# Reshaping a minibinder against a Toprim-like protein

A lone tryptophan, in a helix near the end of the chain, marks one edge of the binding site on our target, a Toprim-like protein (possibly a single domain) from Nitrobacteraceae. From there the site runs across loops and strands.

Target sequence: MGLNGVRKLIFNQDAVSQAKNIYICEGVTDTLSATEMGLTAIGLTGASTTFSTNLLRSMRSKTAYIIPDNDEAGKAMEARVTALFRRAGIQFVVQRVPHGKDLNDYLVWRKQK

Starting binder, 83 residues: MRFRELLQELKRLMIEFLEEEKRKSSSPESKRDADNGRRSVKNAVRNGDIRSIEFILDLFPDSSESEAAREIRRSFRRLEREQ

This is the structural model for those sequences.
């Protein structure tokens, strides 16, 4: 796998063409949780997952919503992706998960309340 | 015309909710969450993405029981019926 560039697929990447608001989740589970809620979501499947030049270009006309996990890996993802989107001219908002480790944990916790 | 009116009403209700969340927040982080929520609502309305508005509301734990959130959810359901 050690190739630079777009060697790892972003989970659900084709969905980007279908919406103006794109949710950027960590991993498959959070992407599926967001999708179940009716959102257009894609998932970064690992620390080495990258955005191709073509994907970045297509996202310039959209707004990205970045949902990092509440841990050190999530902080690193937020920093990397926000810096990338700033350089690429992509509008974004960071949406913090208010409880639990990730979006899925929060949604499970919220349902039990 | 009716859809647009309902969307503007939903936007207004969400902005009011998030302003109150900001006012009652005790930390800079929570205040940023409310500000980010307001930006997100404005973007979602501009782009016609009503599902994002419901999700933004869900990111605030107190919304599960608040009267303001119940009013927002009623407004959301009316908007859905116009689609």
């Amino acid at each position: 796998m050690g190739l630079n560039g777009v060697r790892k697929l972003i989970f659900n990447q084709d969905a980007v063409s279908q919406a103006k608001n794109i949710y950027i989740c960590e991993g498959v589970t959070d992407t599926l949780s967001a999708t179940e809620m009716g959102l257009t979501a894609i998932g970064l499947t690992g620390a080495s997952t990258t955005f191709s030049t073509n994907l970045l270009r297509s996202m310039r006309s959209k707004t990205a919503y970045i949902i990092p996990d509440n841990d050190e890996a999530g902080k690193a993802m937020e920093a990397r992706v926000t810096a990338l989107f700033r350089r690429a001219g992509i509008q974004f908002v960071v949406q913090r998960v208010p409880h639990g480790k990730d979006l899925n944990d929060y949604l499970v916790w919220r349902k039990q309340k | 015309m009716r859809f647009r009116e309902l969307l503007q009403e939903l936007k207004r209700l969400m902005i009011e909710f998030l302003e109150e969340e900001k006012r009652k927040s005790s930390s800079p982080e929570s205040k940023r969450d409310a500000d980010n929520g307001r930006r997100s609502v404005k973007n979602a309305v501009r782009n016609g993405d009503i599902r994002s508005i419901e999700f933004i509301l869900d990111l605030f734990p107190d919304s599960s029981e608040s009267e303001a959130a119940r009013e927002i959810r009623r407004s959301f359901r009316r908007l859905e019926r116009e689609q």

All structures and outcomes here were computed, not measured. Each step replaced residues in the binder and was compared with the baseline, the best design up to that point.

## 1. N47D and P61I

The binder's Asn47 touched target Lys20 and hydrogen-bonded to Asn21, while its Pro61 rested against target Pro98 and Trp109. With both replacements, the binder was expected to bind about as tightly. Asp47 kept the same partners, and Ile61 made no lasting contact. The baseline stayed.

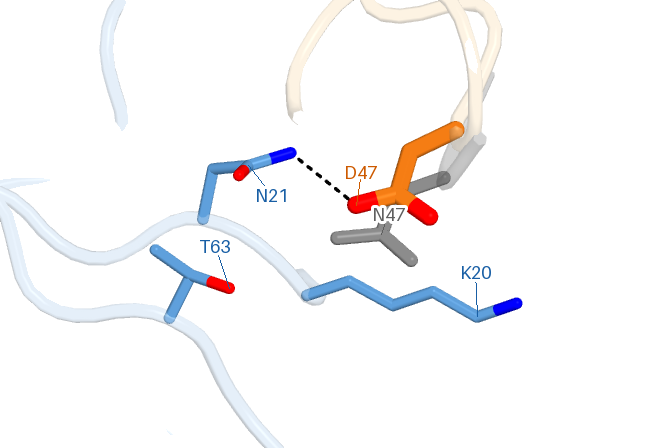
N47D beside target Lys20, Asn21 and Thr63, with the old side chain gray, the new one orange and target residues blue. Each close-up shows one of several predicted models, with close polar atoms joined by dashes; the text follows the consensus of the predictions, so the two can differ.

## 2. F55E and S63P

Phe55, in binder helix 3, lay among target Tyr23, Met37, Leu39, Ile67 and Leu103; binder Ser63 had no steady partner. Predicted binding deteriorated sharply, leaving no reliable pose. A charge in that oily pocket was a plausible cause, though the proline could have contributed.

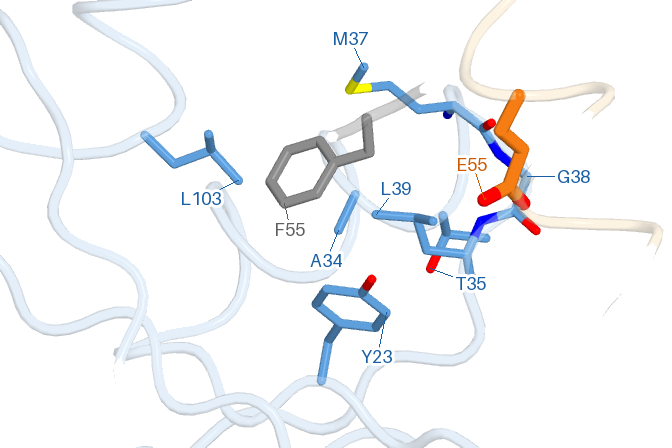
F55E overlaid on the earlier pose, near target Tyr23, Met37, Leu39 and Leu103.

## 3. E29Q and N43Y

In binder helix 2, Glu29 formed a salt bridge with target Arg96, and Asn43 only grazed Asn21, Thr63, Tyr65 and Val93. Once both were replaced, the design became a tighter predicted binder and the new baseline. Gln29 still touched Arg96, without the salt bridge, while Tyr43 lay against Thr63, Gln91 and Val93. The ring's broader coverage may have helped, but neither replacement was tested alone.

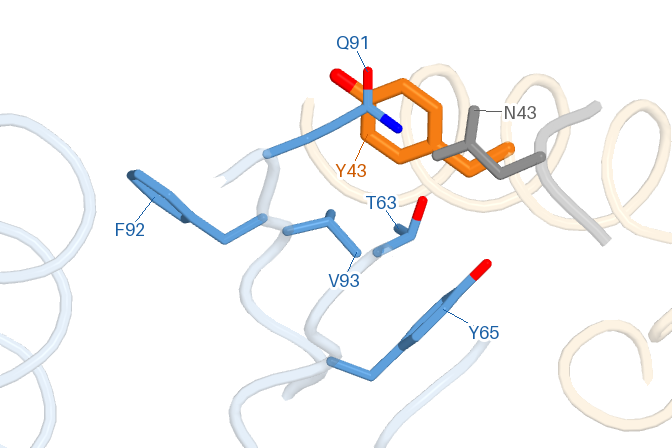
N43Y near target Thr63, Gln91 and Val93.

## 4. F55K and L59I

Binder Phe55 now touched target Met37, Leu39, Gln95, Leu103 and Tyr106, and binder Leu59 touched Arg96 and Pro98. With this pair, the binder was expected to bind far less tightly, and its placement became uncertain. Lysine probably suited the pocket poorly, although isoleucine's branching could also have interfered.

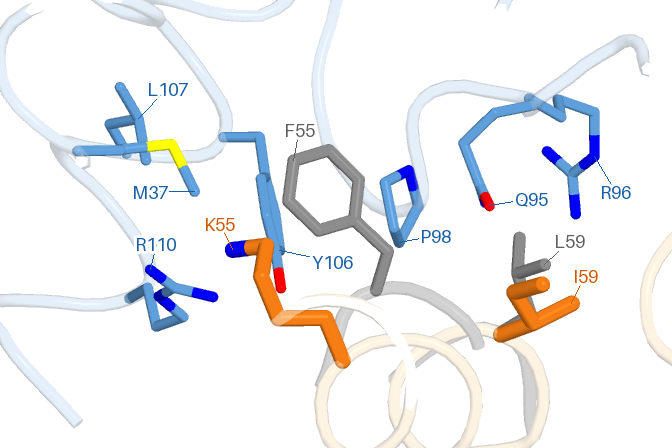
F55K and L59I overlaid on the earlier pose, near target Met37, Pro98 and Tyr106.

## 5. S63Q

Ser63 sat in a binder loop without a lasting target contact. Predicted binding held roughly steady, and the baseline was retained. Gln63 found no partner either, which likely explained the tolerance.

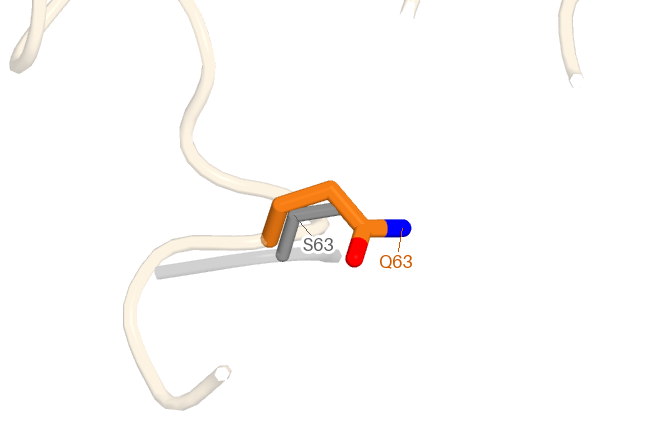
S63Q, with the old binder overlaid on the new pose and no target residue close enough to draw.

## 6. R39E

Binder Arg39 leaned on target Val93. Once glutamate was introduced, the design became a weaker predicted binder and was set aside. Glu39 hardly reached the valine, and binder Ser40 lost touch with it too. A carboxylate was probably a poor neighbor for this nonpolar spot.

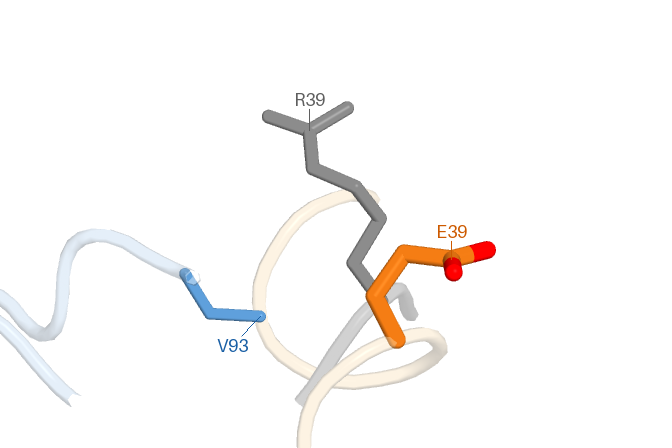
R39E beside target Val93.

## 7. S40L and D49M

Binder Ser40 touched target Val93, and Asp49, in a binder loop, brushed Asn21. With these replacements, the binder was expected to bind much less tightly, and no convincing pose emerged. Both put a larger, oily side chain in place of a small polar one, so either could have disrupted the fit.

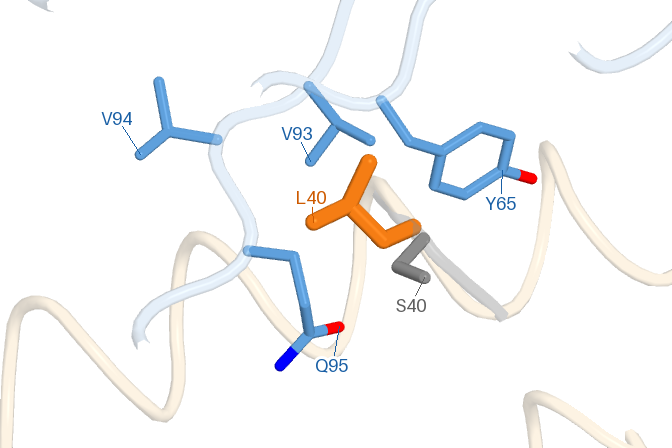
S40L overlaid on the earlier pose, near target Tyr65, Val93 and Gln95.

## 8. Y43K and R46K

Binder Tyr43 covered target Thr63, Gln91 and Val93, and binder Arg46 hydrogen-bonded to Gln91. Predicted binding fell below the baseline. Lys43 still reached Thr63 and Val93, but neither lysine engaged Gln91, a loss that may have explained the decline.

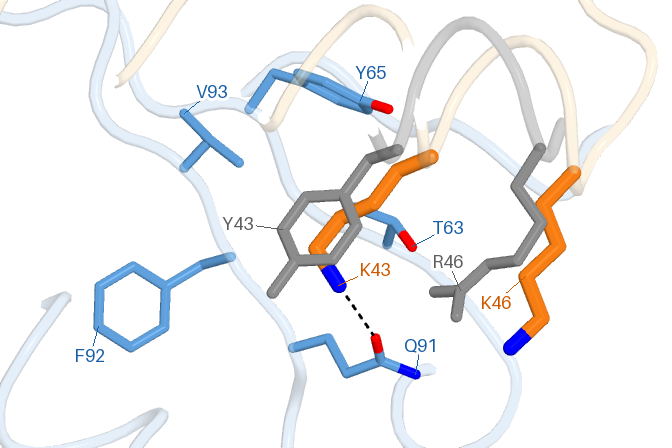
Y43K and R46K near target Thr63, Gln91 and Val93.

## 9. D49E

Binder Asp49 made only glancing contact with target Asn21. Once it was lengthened to glutamate, the design became a far weaker predicted binder, with no dependable pose. The charge was unchanged, suggesting that length or loop geometry mattered; so faint a contact did not explain the drop.

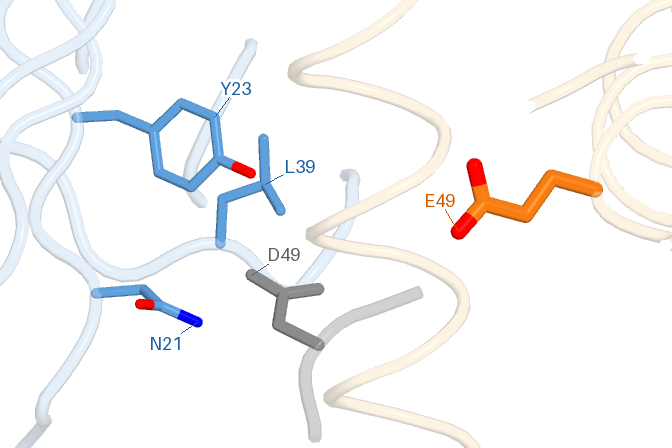
D49E overlaid on the earlier pose, near target Asn21, Tyr23 and Leu39.

## 10. R39Q

Binder Arg39 rested on target Val93. With glutamine there, the binder was expected to bind about as tightly, so arginine stayed. Gln39 preserved the contact. Taken with step 6, this suggested that positive charge was optional here but negative charge unwelcome.

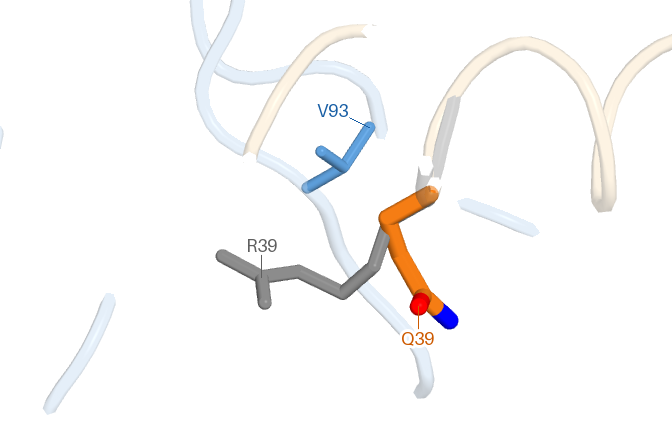
R39Q beside target Val93.

## 11. Y43W

Binder Tyr43 lay across target Thr63, Gln91 and Val93. Predicted binding deteriorated relative to the baseline. Trp43 kept those partners and added Phe92, but binder Arg46 lost its hydrogen bond to Gln91, and Ser40 its contact with Val93. The larger ring may have displaced its neighbors.

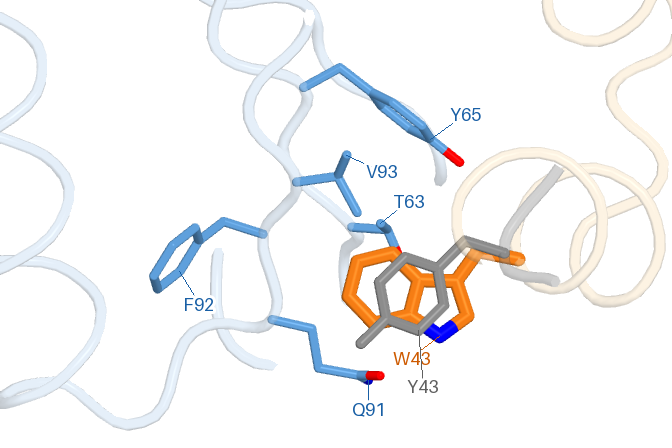
Y43W near target Thr63, Gln91, Phe92 and Val93.

## 12. D33A

Asp33, in binder helix 2, formed a salt bridge with target Arg96. Once alanine was introduced, the design became a tighter predicted binder and took over as the baseline.

The pose shifted. Ala33 touched target Pro98 and made a backbone hydrogen bond to Gln95. Binder Gln29 left Arg96 for Asn70 and Pro98, and hydrogen-bonded to the backbone of Val97. A small, helix-friendly side chain apparently allowed a fit worth more than the salt bridge.

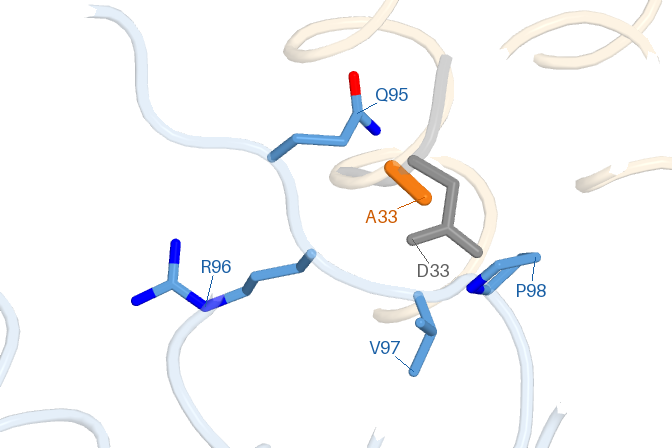
D33A near target Gln95, Arg96 and Pro98, with the old binder overlaid on the new pose.

## 13. A33G and L59I

Binder Ala33 and Leu59 both contacted target Gln95 and Pro98, and Leu59 also reached Tyr106. With both replaced, the binder was expected to bind far less tightly and lacked a reliable pose. Glycine removes a methyl group and loosens helices, while isoleucine branches close to the backbone. Either could have been responsible.

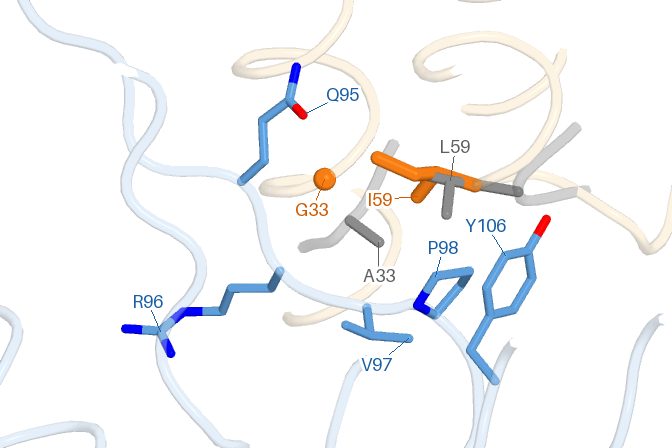
L59I and A33G near target Gln95, Pro98 and Tyr106.

## 14. S52V

Ser52, in binder helix 3, hydrogen-bonded to target Tyr23 and touched Tyr65. Predicted binding fell steeply, and the pose became uncertain. Valine has no hydroxyl to offer, and its bulk may have crowded the tyrosines.

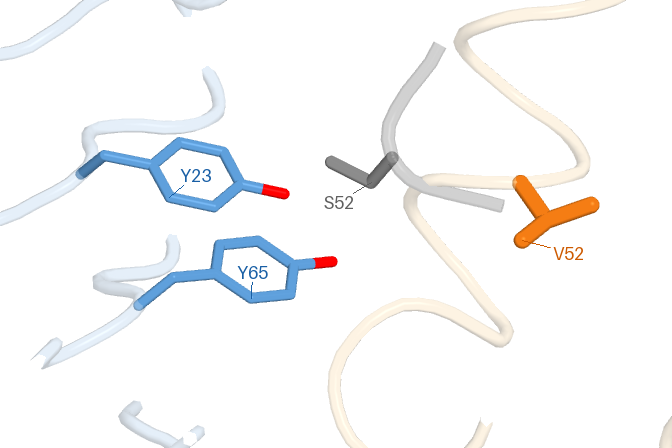
S52V overlaid on the earlier pose, near target Tyr23 and Tyr65.

## 15. F55V

Binder Phe55 nestled among target Tyr23, Met37, Leu39 and Leu103. Once valine was introduced, the design became a much weaker predicted binder, without a trustworthy pose. Unlike steps 2 and 4, this isolated the position and kept it nonpolar, suggesting that the pocket needed the ring's size and shape as well.

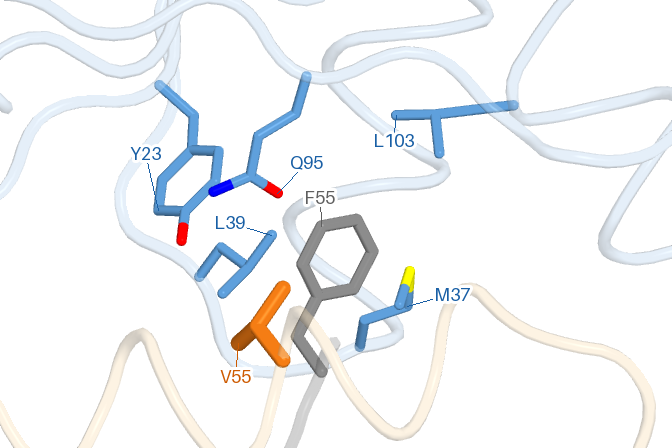
F55V near target Tyr23, Met37, Leu39 and Leu103.

## 16. Y43F and D49L

Binder Tyr43 touched target Gln91 and Val93, while binder Asp49 now hydrogen-bonded to Asn21. With this pair, the binder was expected to bind far less tightly, and could not be placed reliably. Leucine's side chain cannot hydrogen-bond, and step 9 made position 49 the likelier cause, but the lost tyrosine hydroxyl could also have mattered.

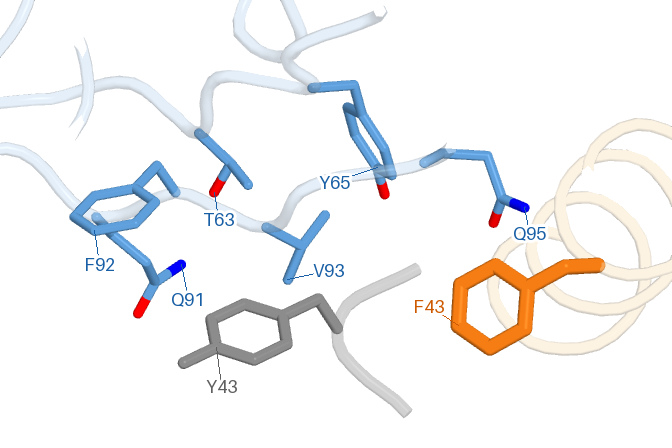
Y43F overlaid on the earlier pose, near target Thr63, Gln91 and Val93.

## 17. A33M

Binder Ala33 sat against target Pro98, with a backbone hydrogen bond to Gln95. Predicted binding dropped far below the baseline. Met33 still touched Pro98, but the hydrogen bond vanished, as did binder Gln29's contacts with Asn70, Val97 and Pro98. The longer side chain probably propped this end of the helix away.

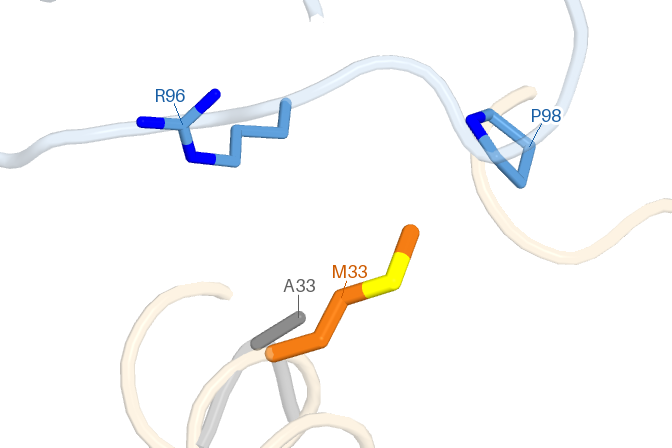
A33M near target Arg96 and Pro98, with the old binder overlaid on the new pose.

## 18. N47D and S63Q

Binder Asn47 hydrogen-bonded to target Asn21 and Thr63; binder Ser63 still had no steady partner. Once both were replaced, the design became a far weaker predicted binder, with no convincing pose. Both had seemed harmless earlier, N47D alongside P61I. The shifted pose may have needed asparagine's hydrogen-bond donor, which aspartate lacks, but the pairing left that unproven.

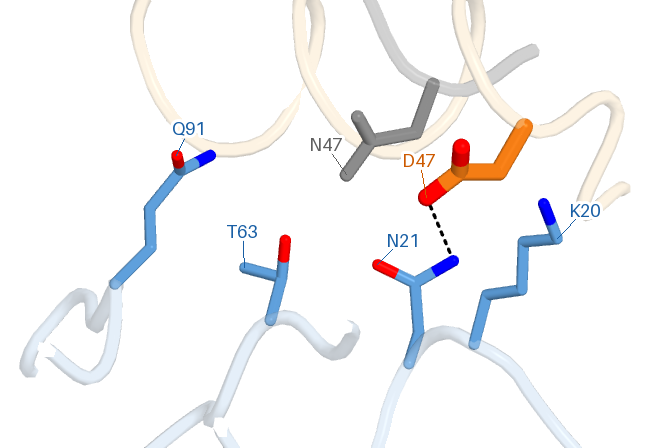
N47D near target Lys20, Asn21, Thr63 and Gln91.

## What this target wants

The best design came from step 12 and carried E29Q, D33A and N43Y. It was predicted to bind far better than the starting binder, with a confidently modelled interface.

Final sequence: MRFRELLQELKRLMIEFLEEEKRKSSSPQSKRAADNGRRSVKYAVRNGDIRSIEFILDLFPDSSESEAAREIRRSFRRLEREQ

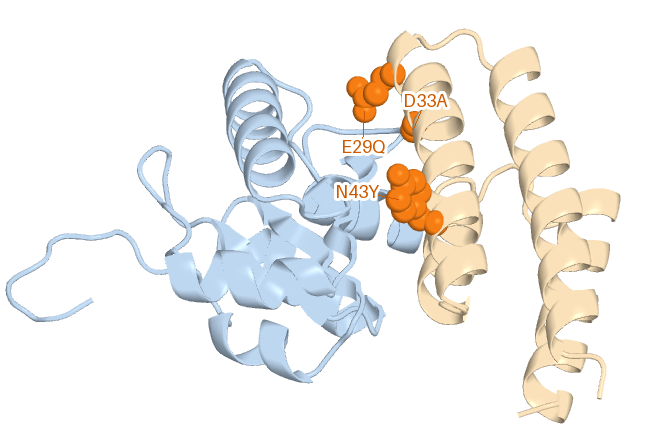
The final complex, with the target pale blue, the binder pale orange and side chains that differ from the start as orange spheres.

On binder helix 3, the predictions favor Phe55 filling the pocket of target Tyr23, Met37, Leu39 and Leu103, with a small, polar Ser52 bonding to Tyr23. Leu59 covers target Pro98 and Tyr106, though it was never varied alone.

On helix 2, they favor alanine at 33, close to target Gln95 and Pro98, with Gln29 reaching the nearby backbone. Tyrosine suits position 43, over target Gln91 and Val93, and either arginine or glutamine suits 39. Asp49 is best kept facing target Asn21, as, more tentatively, is Asn47.

The predictions argue against a long side chain at 33, negative charge at 39, tryptophan at 43, even a modest lengthening at 49, and valine at 52 or 55. Close fit appears to matter more on this surface than salt bridges to the target's Arg96.